The binder covers a patch on a PqqD family protein from Microbacterium where an exposed strand runs beside a helical surface. The strand offers backbone hydrogen bonds, while the helices offer mostly nonpolar side chains. The binder is a nanobody, and both chains are numbered sequentially, without an antibody numbering scheme.

Target: MTHSTPVWQRSPGIGWTRDGSTAYIALPARMTPFAVIRLSDVGVAIWELIDGLRDEDEIVSEIVRVWEADEADVRPTVASFIDALATKGVVQPSDG

Starting nanobody: EVQLVESGGGLVQAGGSLRLSCVASGIIPFFDEMAWYRQPPGNERDWVATIQGEIEVYADSVKGRFTVSRDNAKNTLYLQMNSLEPEDTATYYCWDDKRKIWGQGTLVTVSS

Predicted starting complex, target first:
Amino acid sequence: MTHSTPVWQRSPGIGWTRDGSTAYIALPARMTPFAVIRLSDVGVAIWELIDGLRDEDEIVSEIVRVWEADEADVRPTVASFIDALATKGVVQPSDG
Amino acid sequence: EVQLVESGGGLVQAGGSLRLSCVASGIIPFFDEMAWYRQPPGNERDWVATIQGEIEVYADSVKGRFTVSRDNAKNTLYLQMNSLEPEDTATYYCWDDKRKIWGQGTLVTVSS
């Protein structure tokens, strides 16, 4: 498969824990102050698809299929989610 | 122009709970970054929690006790504060990061 946009992966060394339908991500010590990210159930669904094998379009397609959601709502949600986590250094483009 | 108005502050005993509200006078898009800060008496304003879309971020000092949330239909940001401690005593401020605006603040006093 040819990817014209980044394939996304979780940054190496990022720890996370699922808590029911939500999840927590511990931010590295380089963040000041120490902080923790909490993901909603939608956020966890996206997070689990950030696996180093999928680009943004593929993530959107899977969410739409599994959640039977409207692509017009899903696409900006996935885009904003990835951008926010990338800015925090929690996800990154993988080699491709 | 968007204005932010906090409410829900008051006096509460240690171990108690409060829910703060921040009502925006205009629409705040779901993906915009909104935050709560607090200023303890005689101290600088400290970040507490941030919400942006499906992501919440918490300062380590409040994780597990505080929950930020929003109701898009009401243009309202919430801060649920549980297991309050005297060290949580502060004026709490709502912050719109895109527009760089503060609310007026709401005072929370936690007595031992």
């Amino acid at each position: 498969m040819t990817h014209s946009t980044p394939v996304w992966q979780r940054s190496p060394g990022i720890g996370w824990t699922r808590d029911g339908s939500t999840a927590y991500i511990a931010l590295p010590a380089r963040m000041t102050p120490f902080a923790v990210i909490r993901l909603s159930d939608v956020g966890v669904a996206i997070w689990e698809l950030i696996d180093g094998l999928r680009d943004e379009d593929e993530i959107v397609s899977e969410i739409v299929r599994v959640w039977e959601a409207d692509e017009a709502d899903v696409r900006p949600t996935v885009a904003s989610f990835i951008d926010a986590l990338a800015t925090k250094g929690v996800v990154q483009p993988s080699d491709g | 122009e968007v204005q932010l108005v906090e409410s829900g502050g008051g006096l509460v005993q240690a171990g108690g709970s409060l829910r703060l509200s921040c009502v925006a006078s205009g629409i705040i898009p779901f993906f915009d970054e909104m935050a709560w800060y607090r200023q303890p008496p005689g101290n600088e304003r400290d970040w507490v929690a941030t919400i942006q879309g499906e992501i919440e971020v918490y300062a380590d000092s409040v994780k597990g006790r505080f929950t930020v949330s929003r109701d898009n239909a009401k243009n309202t940001l919430y801060l649920q504060m549980n297991s309050l401690e005297p060290e949580d005593t502060a004026t709490y401020y709502c912050w719109d990061d895109k527009r760089k605006i503060w609310g007026q603040g709401t005072l929370v006093t936690v007595s031992s």

The nanobody's CDR2 and adjoining framework pair with the target's backbone at F34, V36, R38 and S40, while its CDR1 rests on the helix bearing T77 and S80. All structures and outcomes here are predictions from a structural model, plausible but unverified by measurement. Each design makes swaps in the template, the best nanobody so far, and is compared with it.

## Design 1: positions 31 and 52

The swaps are F to Y at position 31, in CDR1, and Q to L at position 52, in CDR2. F31 packs on the target's P76, T77 and S80, while Q52 grazes A84 and K88. With both applied, predicted binding goes down. L52 settles on A84, but Y31 loses T77. Either swap could be responsible.

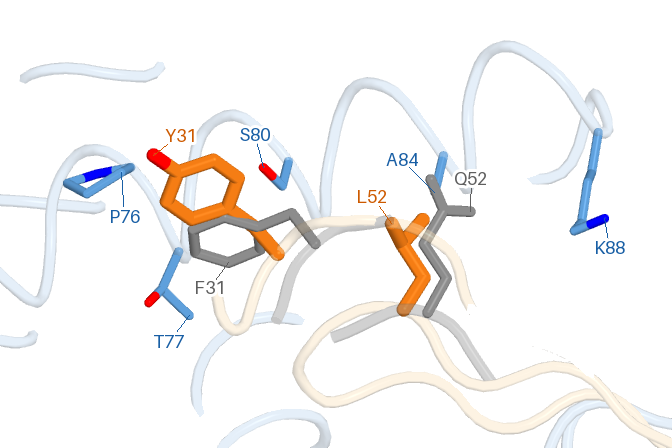
The swaps F31Y and Q52L near the target's P76, T77, S80, A84 and K88, with old side chains gray, new ones orange and target residues blue. In every panel, a dashed line is a polar contact in that particular model; some don't hold up in repeat predictions, and the text doesn't count them.

## Design 2: positions 54, 55 and 58

CDR2 takes E to I at position 54, I to Y at 55 and Y to R at 58. E54 hydrogen-bonds to the target's S40, I55 rests on F81 and L85, and Y58 lies against R38. This variant is expected to bind far worse. No reliable pose emerges. Tyrosine may crowd the nonpolar patch, or arginine may repel R38.

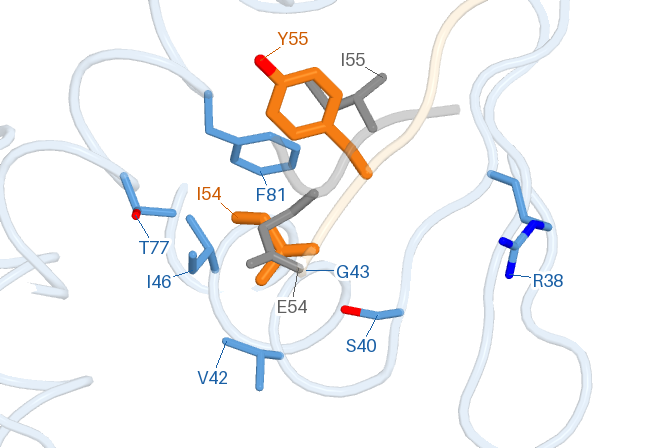
The swaps E54I and I55Y with the target's R38, S40, V42 and F81.

## Design 3: positions 52 and 55

Q to D at position 52, near the target's A84 and K88, accompanies I to Y at 55, over F81 and L85. According to the prediction, the pair makes the nanobody far worse at holding the target. The model again cannot place it with confidence. Y55 is shared with the previous design, which casts suspicion on it without isolating it.

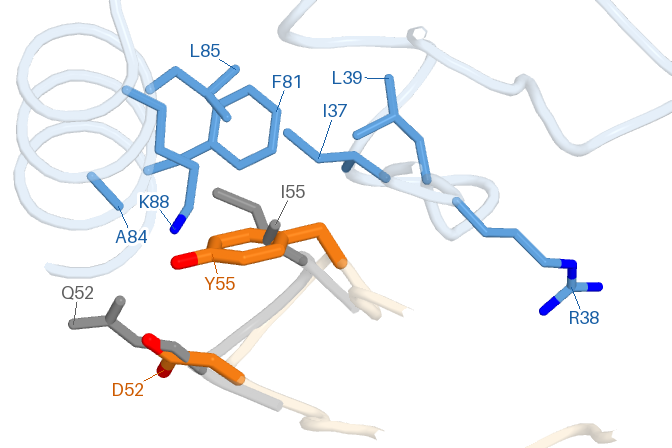
The swaps I55Y and Q52D with the target's F81, A84, L85 and K88.

## Design 4: positions 31, 55 and 58

This design has F to T at position 31, I to H at 55 and Y to D at 58. The old residues cover the target's P76, T77 and S80, its F81 and L85, and its R38, respectively. The computed result is a large loss of binding. No dependable pose remains, perhaps because so much nonpolar surface turns polar at once.

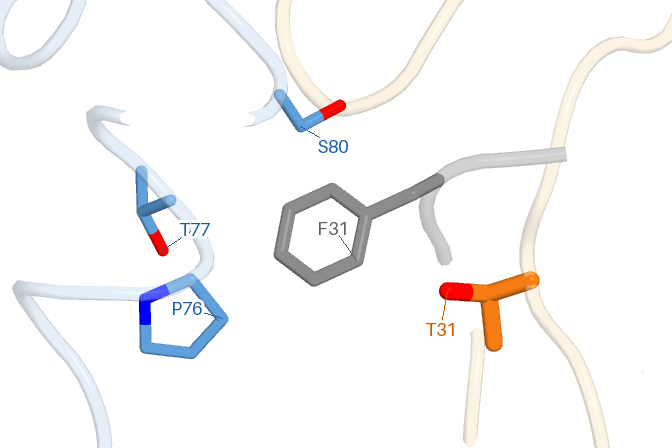
The swap F31T, laid onto the template's pose, with the target's P76, T77 and S80.

## Design 5: position 56

The swap is E to D at position 56 in CDR2, where E56 pairs with the backbone of the target's R38, packs on it and forms a salt bridge. Modelled binding falls. D56 keeps the backbone bond and salt bridge but loses the packing. Being one methylene shorter, it probably cannot lie as well along the arginine.

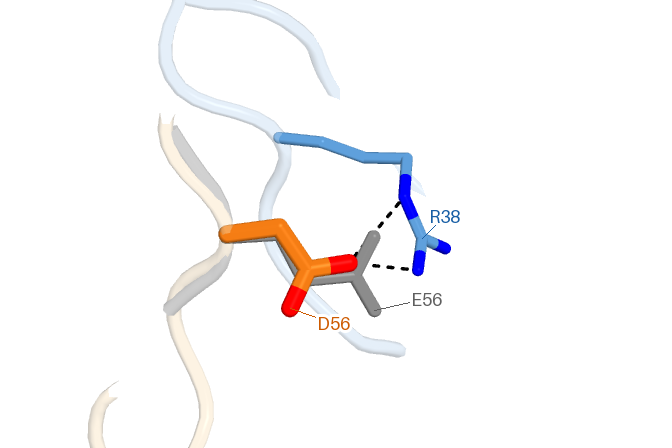
The swap E56D with the target's R38.

## Design 6: position 52

Q to H at position 52 replaces a side chain that only brushes the target's A84 and K88. The variant is predicted to bind less well. H52 packs on A84, but the nanobody's Y58 loses its packing on R38. The rigid ring may shift CDR2 enough to cost more than it gains.

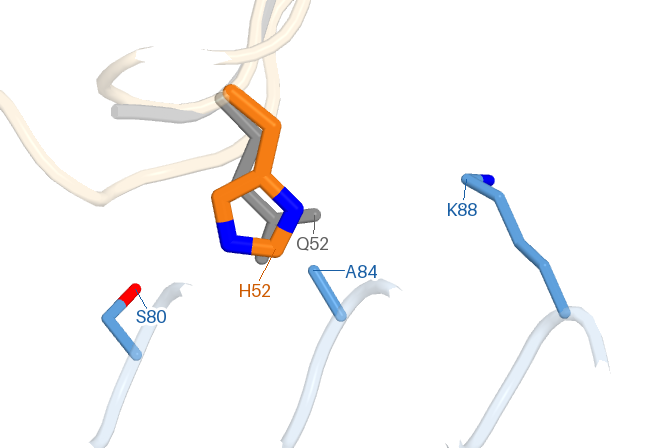
The swap Q52H with the target's S80, A84 and K88.

## Design 7: positions 54 and 58

E to W at position 54 comes with Y to L at 58. E54 touches the target's S40, V42 and F81, and Y58 pairs with V36 while leaning on R38. The prediction is a weaker hold. W54 reaches G43 and T77 as well but gives up a hydrogen bond to S40, and L58 no longer covers R38. Those losses may outweigh the wider packing.

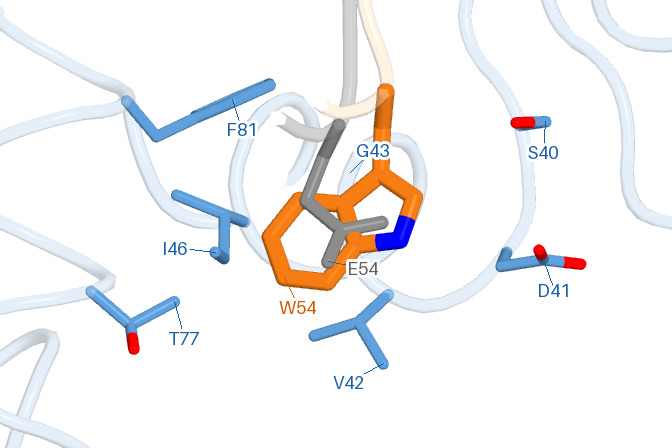
The swap E54W with the target's S40, V42, G43, T77 and F81.

## Design 8: positions 31, 54 and 59

The swaps are F to Q at position 31, E to Q at 54 and A to Y at 59. F31 sits on the target's P76, T77 and S80, E54 bonds to S40, and A59, in CDR2, hardly reaches F34. Computed binding shows a gain, and this design becomes the template.

Q31 retains only S80, Q54 keeps the S40 bonds and adds G43, and Y59 packs on F34. The new aromatic contact may help, as may removing a charge beside nonpolar residues, but their shares are unknown.

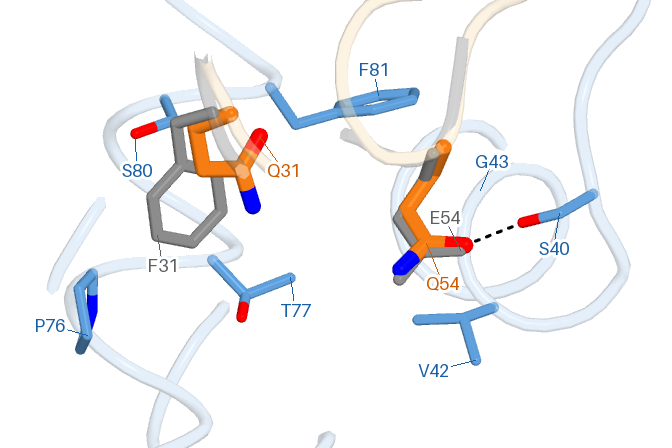
The swaps E54Q and F31Q with the target's S40, V42, G43, T77, S80 and F81.

## Design 9: positions 54 and 55

Q to F at position 54 joins I to L at 55. Q54 bonds to the target's S40 and touches V42, G43 and F81, while I55 covers F81 and L85. With these swaps, predicted binding drops. L55 adds A84, but F54 leaves S40 and F81, resting on V42 and T77. The ring may fit this spot poorly, though L55 could also contribute.

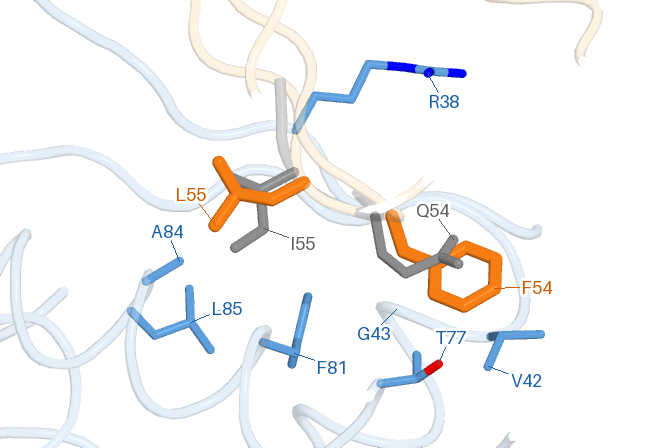
The swaps Q54F and I55L with the target's V42, T77, F81, A84 and L85.

## Design 10: positions 31 and 54

The swaps are Q to W at position 31, which touches only the target's S80, and Q to N at 54, which bonds to S40 and packs around V42. This variant is expected to bind better, and it becomes the template.

W31 spans S80 and F81, while N54 loses the S40 bonds and makes only glancing contact. Elsewhere, the nanobody's Q52 gains a hydrogen bond to the target's K88, and I55 reaches L39. Tryptophan seems the likelier source of the gain, although the swaps arrive together.

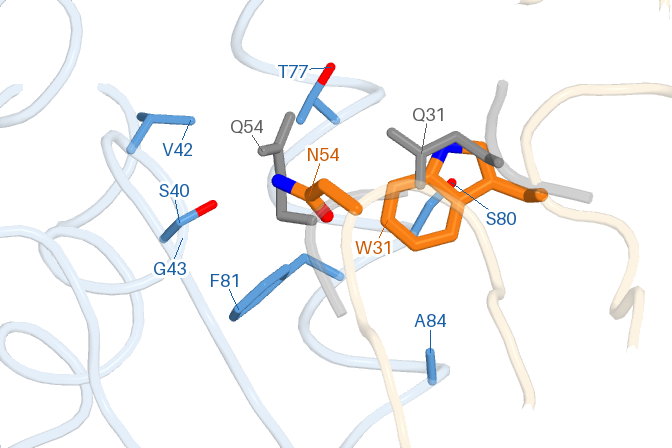
The swaps Q54N and Q31W with the target's S40, V42, S80 and F81.

## Design 11: position 31

W to F at position 31 restores the starting residue in place of the indole on the target's S80 and F81. According to the prediction, the hold becomes much weaker. F31 returns to P76, T77 and S80 and misses F81, and the bond from the nanobody's Q52 to K88 disappears. This lone swap shows that tryptophan matters here, probably by reaching F81 and steadying the neighboring CDR2.

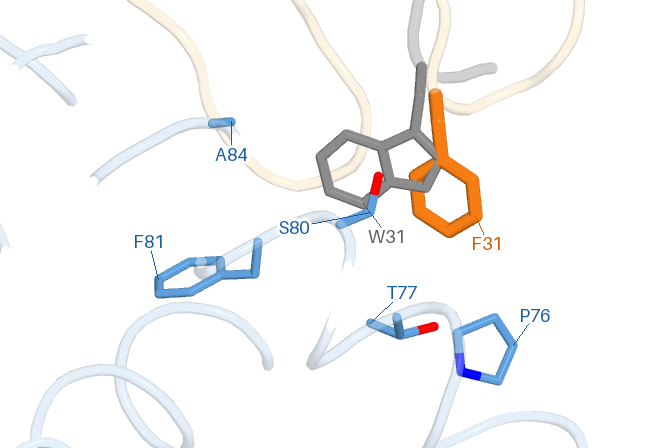
The swap W31F with the target's P76, T77, S80 and F81.

## Design 12: positions 56, 58 and 59

This design makes E to D at position 56, Y to N at 58 and Y to I at 59. E56 and Y58 both lie against the target's R38, and Y59 now touches P33. The modelled outcome is a large loss of binding. D56 keeps its contacts this time, but N58 leaves R38 and I59 merely skims F34 and A35. Losing both aromatic rings is a plausible cause.

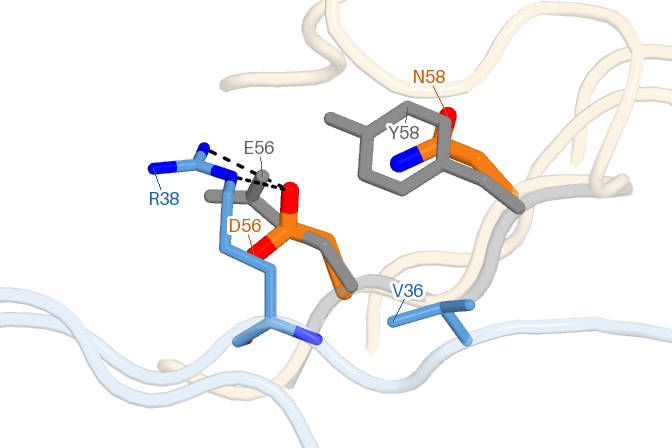
The swaps E56D and Y58N with the target's V36 and R38.

## Design 13: position 56

E to T at position 56 replaces the glutamate that packs on the target's R38 and pairs with its charge. Predicted binding goes down sharply. T56 hydrogen-bonds to the backbone of R38, but the salt bridge and packing are gone. Since aspartate alone costs less, in an earlier template, both charge and length appear to count.

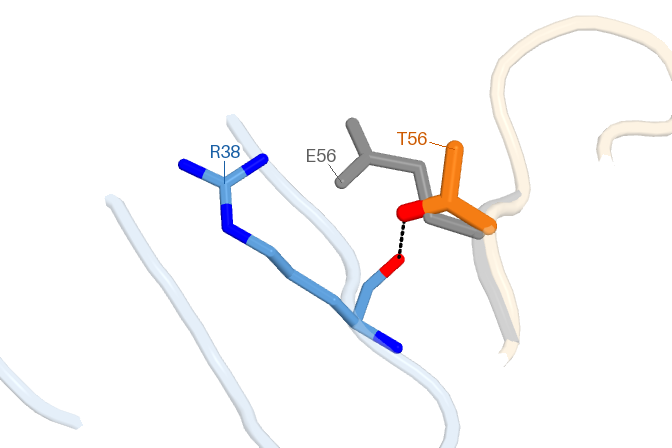
The swap E56T with the target's R38.

## Design 14: position 57

The swap is V to I at position 57, a CDR2 residue resting on the target's I37 and K88. The variant is expected to bind about the same, and the template stays. I57 touches the same residues. The site seems to tolerate another branched, nonpolar side chain without rewarding the extra carbon.

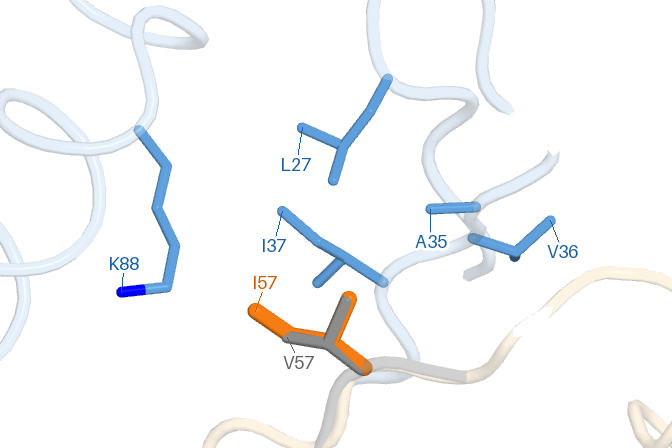
The swap V57I with the target's I37 and K88.

## Design 15: positions 31, 55 and 56

W to S at position 31 comes with I to R at 55 and E to T at 56. W31 covers the target's S80 and F81, I55 sits among L39, F81 and L85, and E56 engages R38. The model predicts a far poorer hold. It finds no trustworthy pose. Threonine is already costly alone, and losing the indole while pushing a charge into a nonpolar patch probably adds to the damage.

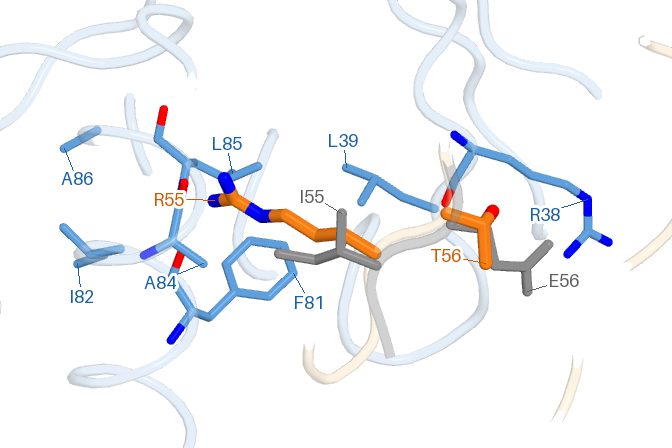
The swaps I55R and E56T, laid onto the template's pose, with the target's R38, L39, F81 and L85.

## Design 16: position 54

N to L at position 54 replaces a residue in faint contact with the target's R38, V42, G43 and F81. Computed binding improves, and this design becomes the template. L54 packs on V42 and F81, and the nanobody's I55 gains A84. Leucine is close to asparagine in size, so its nonpolar character probably explains the better fit.

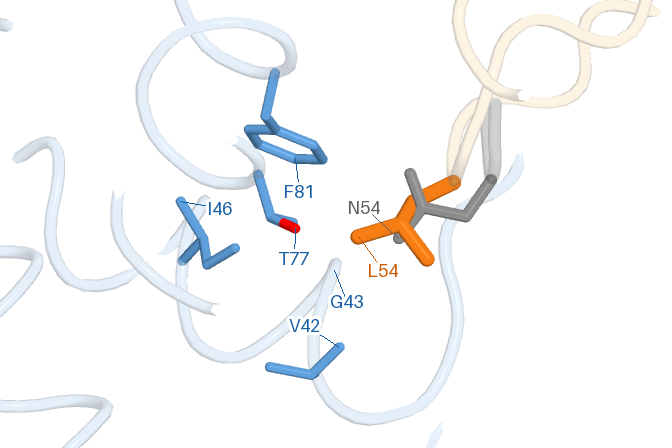
The swap N54L with the target's V42, G43 and F81.

## Design 17: position 56

E to D at position 56 is tried in the new template, where E56 still packs on the target's R38 and forms the salt bridge. Predicted binding declines. As in design 5, D56 keeps the bridge and backbone bond but loses the packing, suggesting that the preference for glutamate survives changes nearby.

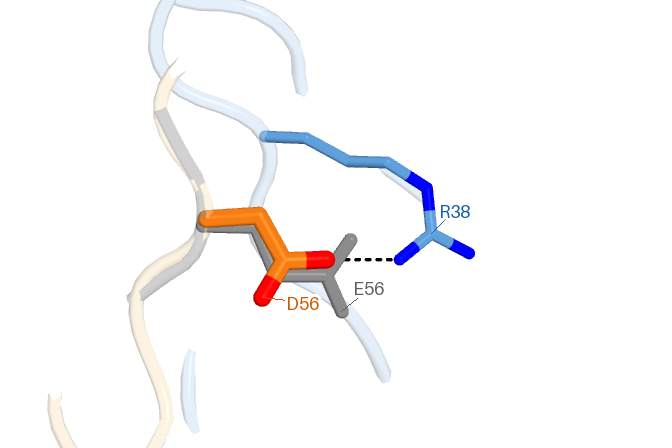
The swap E56D beside the target's R38.

## Design 18: position 57

V to D at position 57 replaces the valine lying on the target's I37. This variant is expected to bind far worse. The model yields no convincing pose. Pressing a carboxylate against isoleucine probably costs too much in lost hydration, even with the target's K88 nearby.

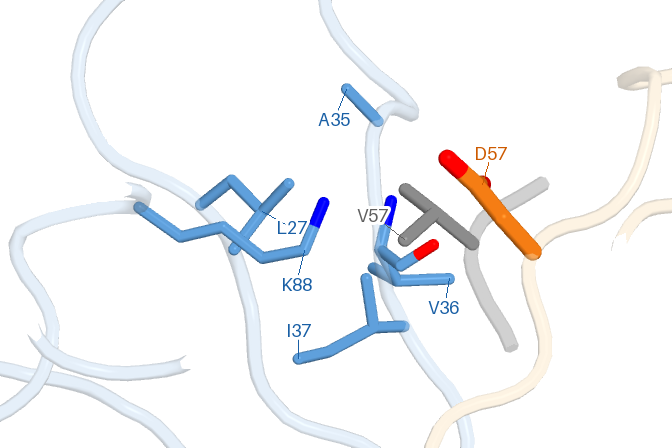
The swap V57D with the target's I37 and K88.

## What the target wants

The best nanobody is design 16, which carries W31, L54 and Y59. It has a confidently modelled interface and is predicted to bind far better than the starting design.

Final nanobody: EVQLVESGGGLVQAGGSLRLSCVASGIIPFWDEMAWYRQPPGNERDWVATIQGLIEVYYDSVKGRFTVSRDNAKNTLYLQMNSLEPEDTATYYCWDDKRKIWGQGTLVTVSS

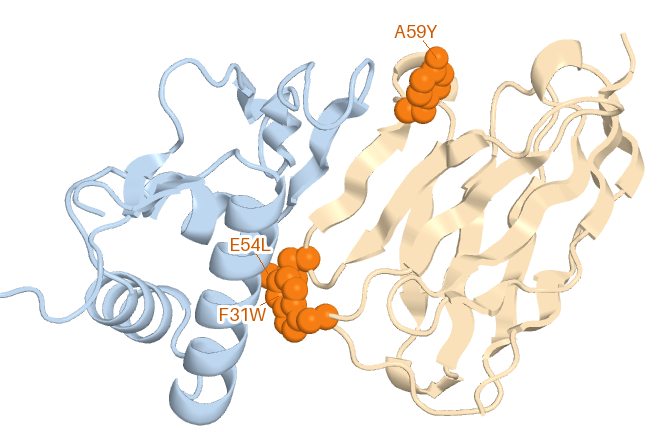
The final complex, with the target pale blue, the nanobody pale orange and side chains that differ from the start as orange spheres.

Along the target's strand and the loop before it, the predictions favor backbone pairing from the nanobody's E56, Y58 and D60 to R38, V36 and F34. They favor glutamate at 56, for charge and reach toward R38, and a small branched nonpolar residue at 57, on I37. Tyrosines at 58 and 59 appear to suit R38 and F34, although neither is changed alone.

On the helical side, the predictions favor enclosing the target's F81 with tryptophan at 31, leucine at 54 and isoleucine at 55. The starting hydrogen bonds to S40 appear dispensable, while glutamine at 52 is worth keeping for its bond to K88.

The predictions weigh against shortening or neutralizing E56, putting a negative charge at 57, shrinking W31 to phenylalanine and placing histidine at 52. Polar or bulky residues at 55 and aromatic ones at 54 also look unfavorable, though that evidence comes only from combined swaps.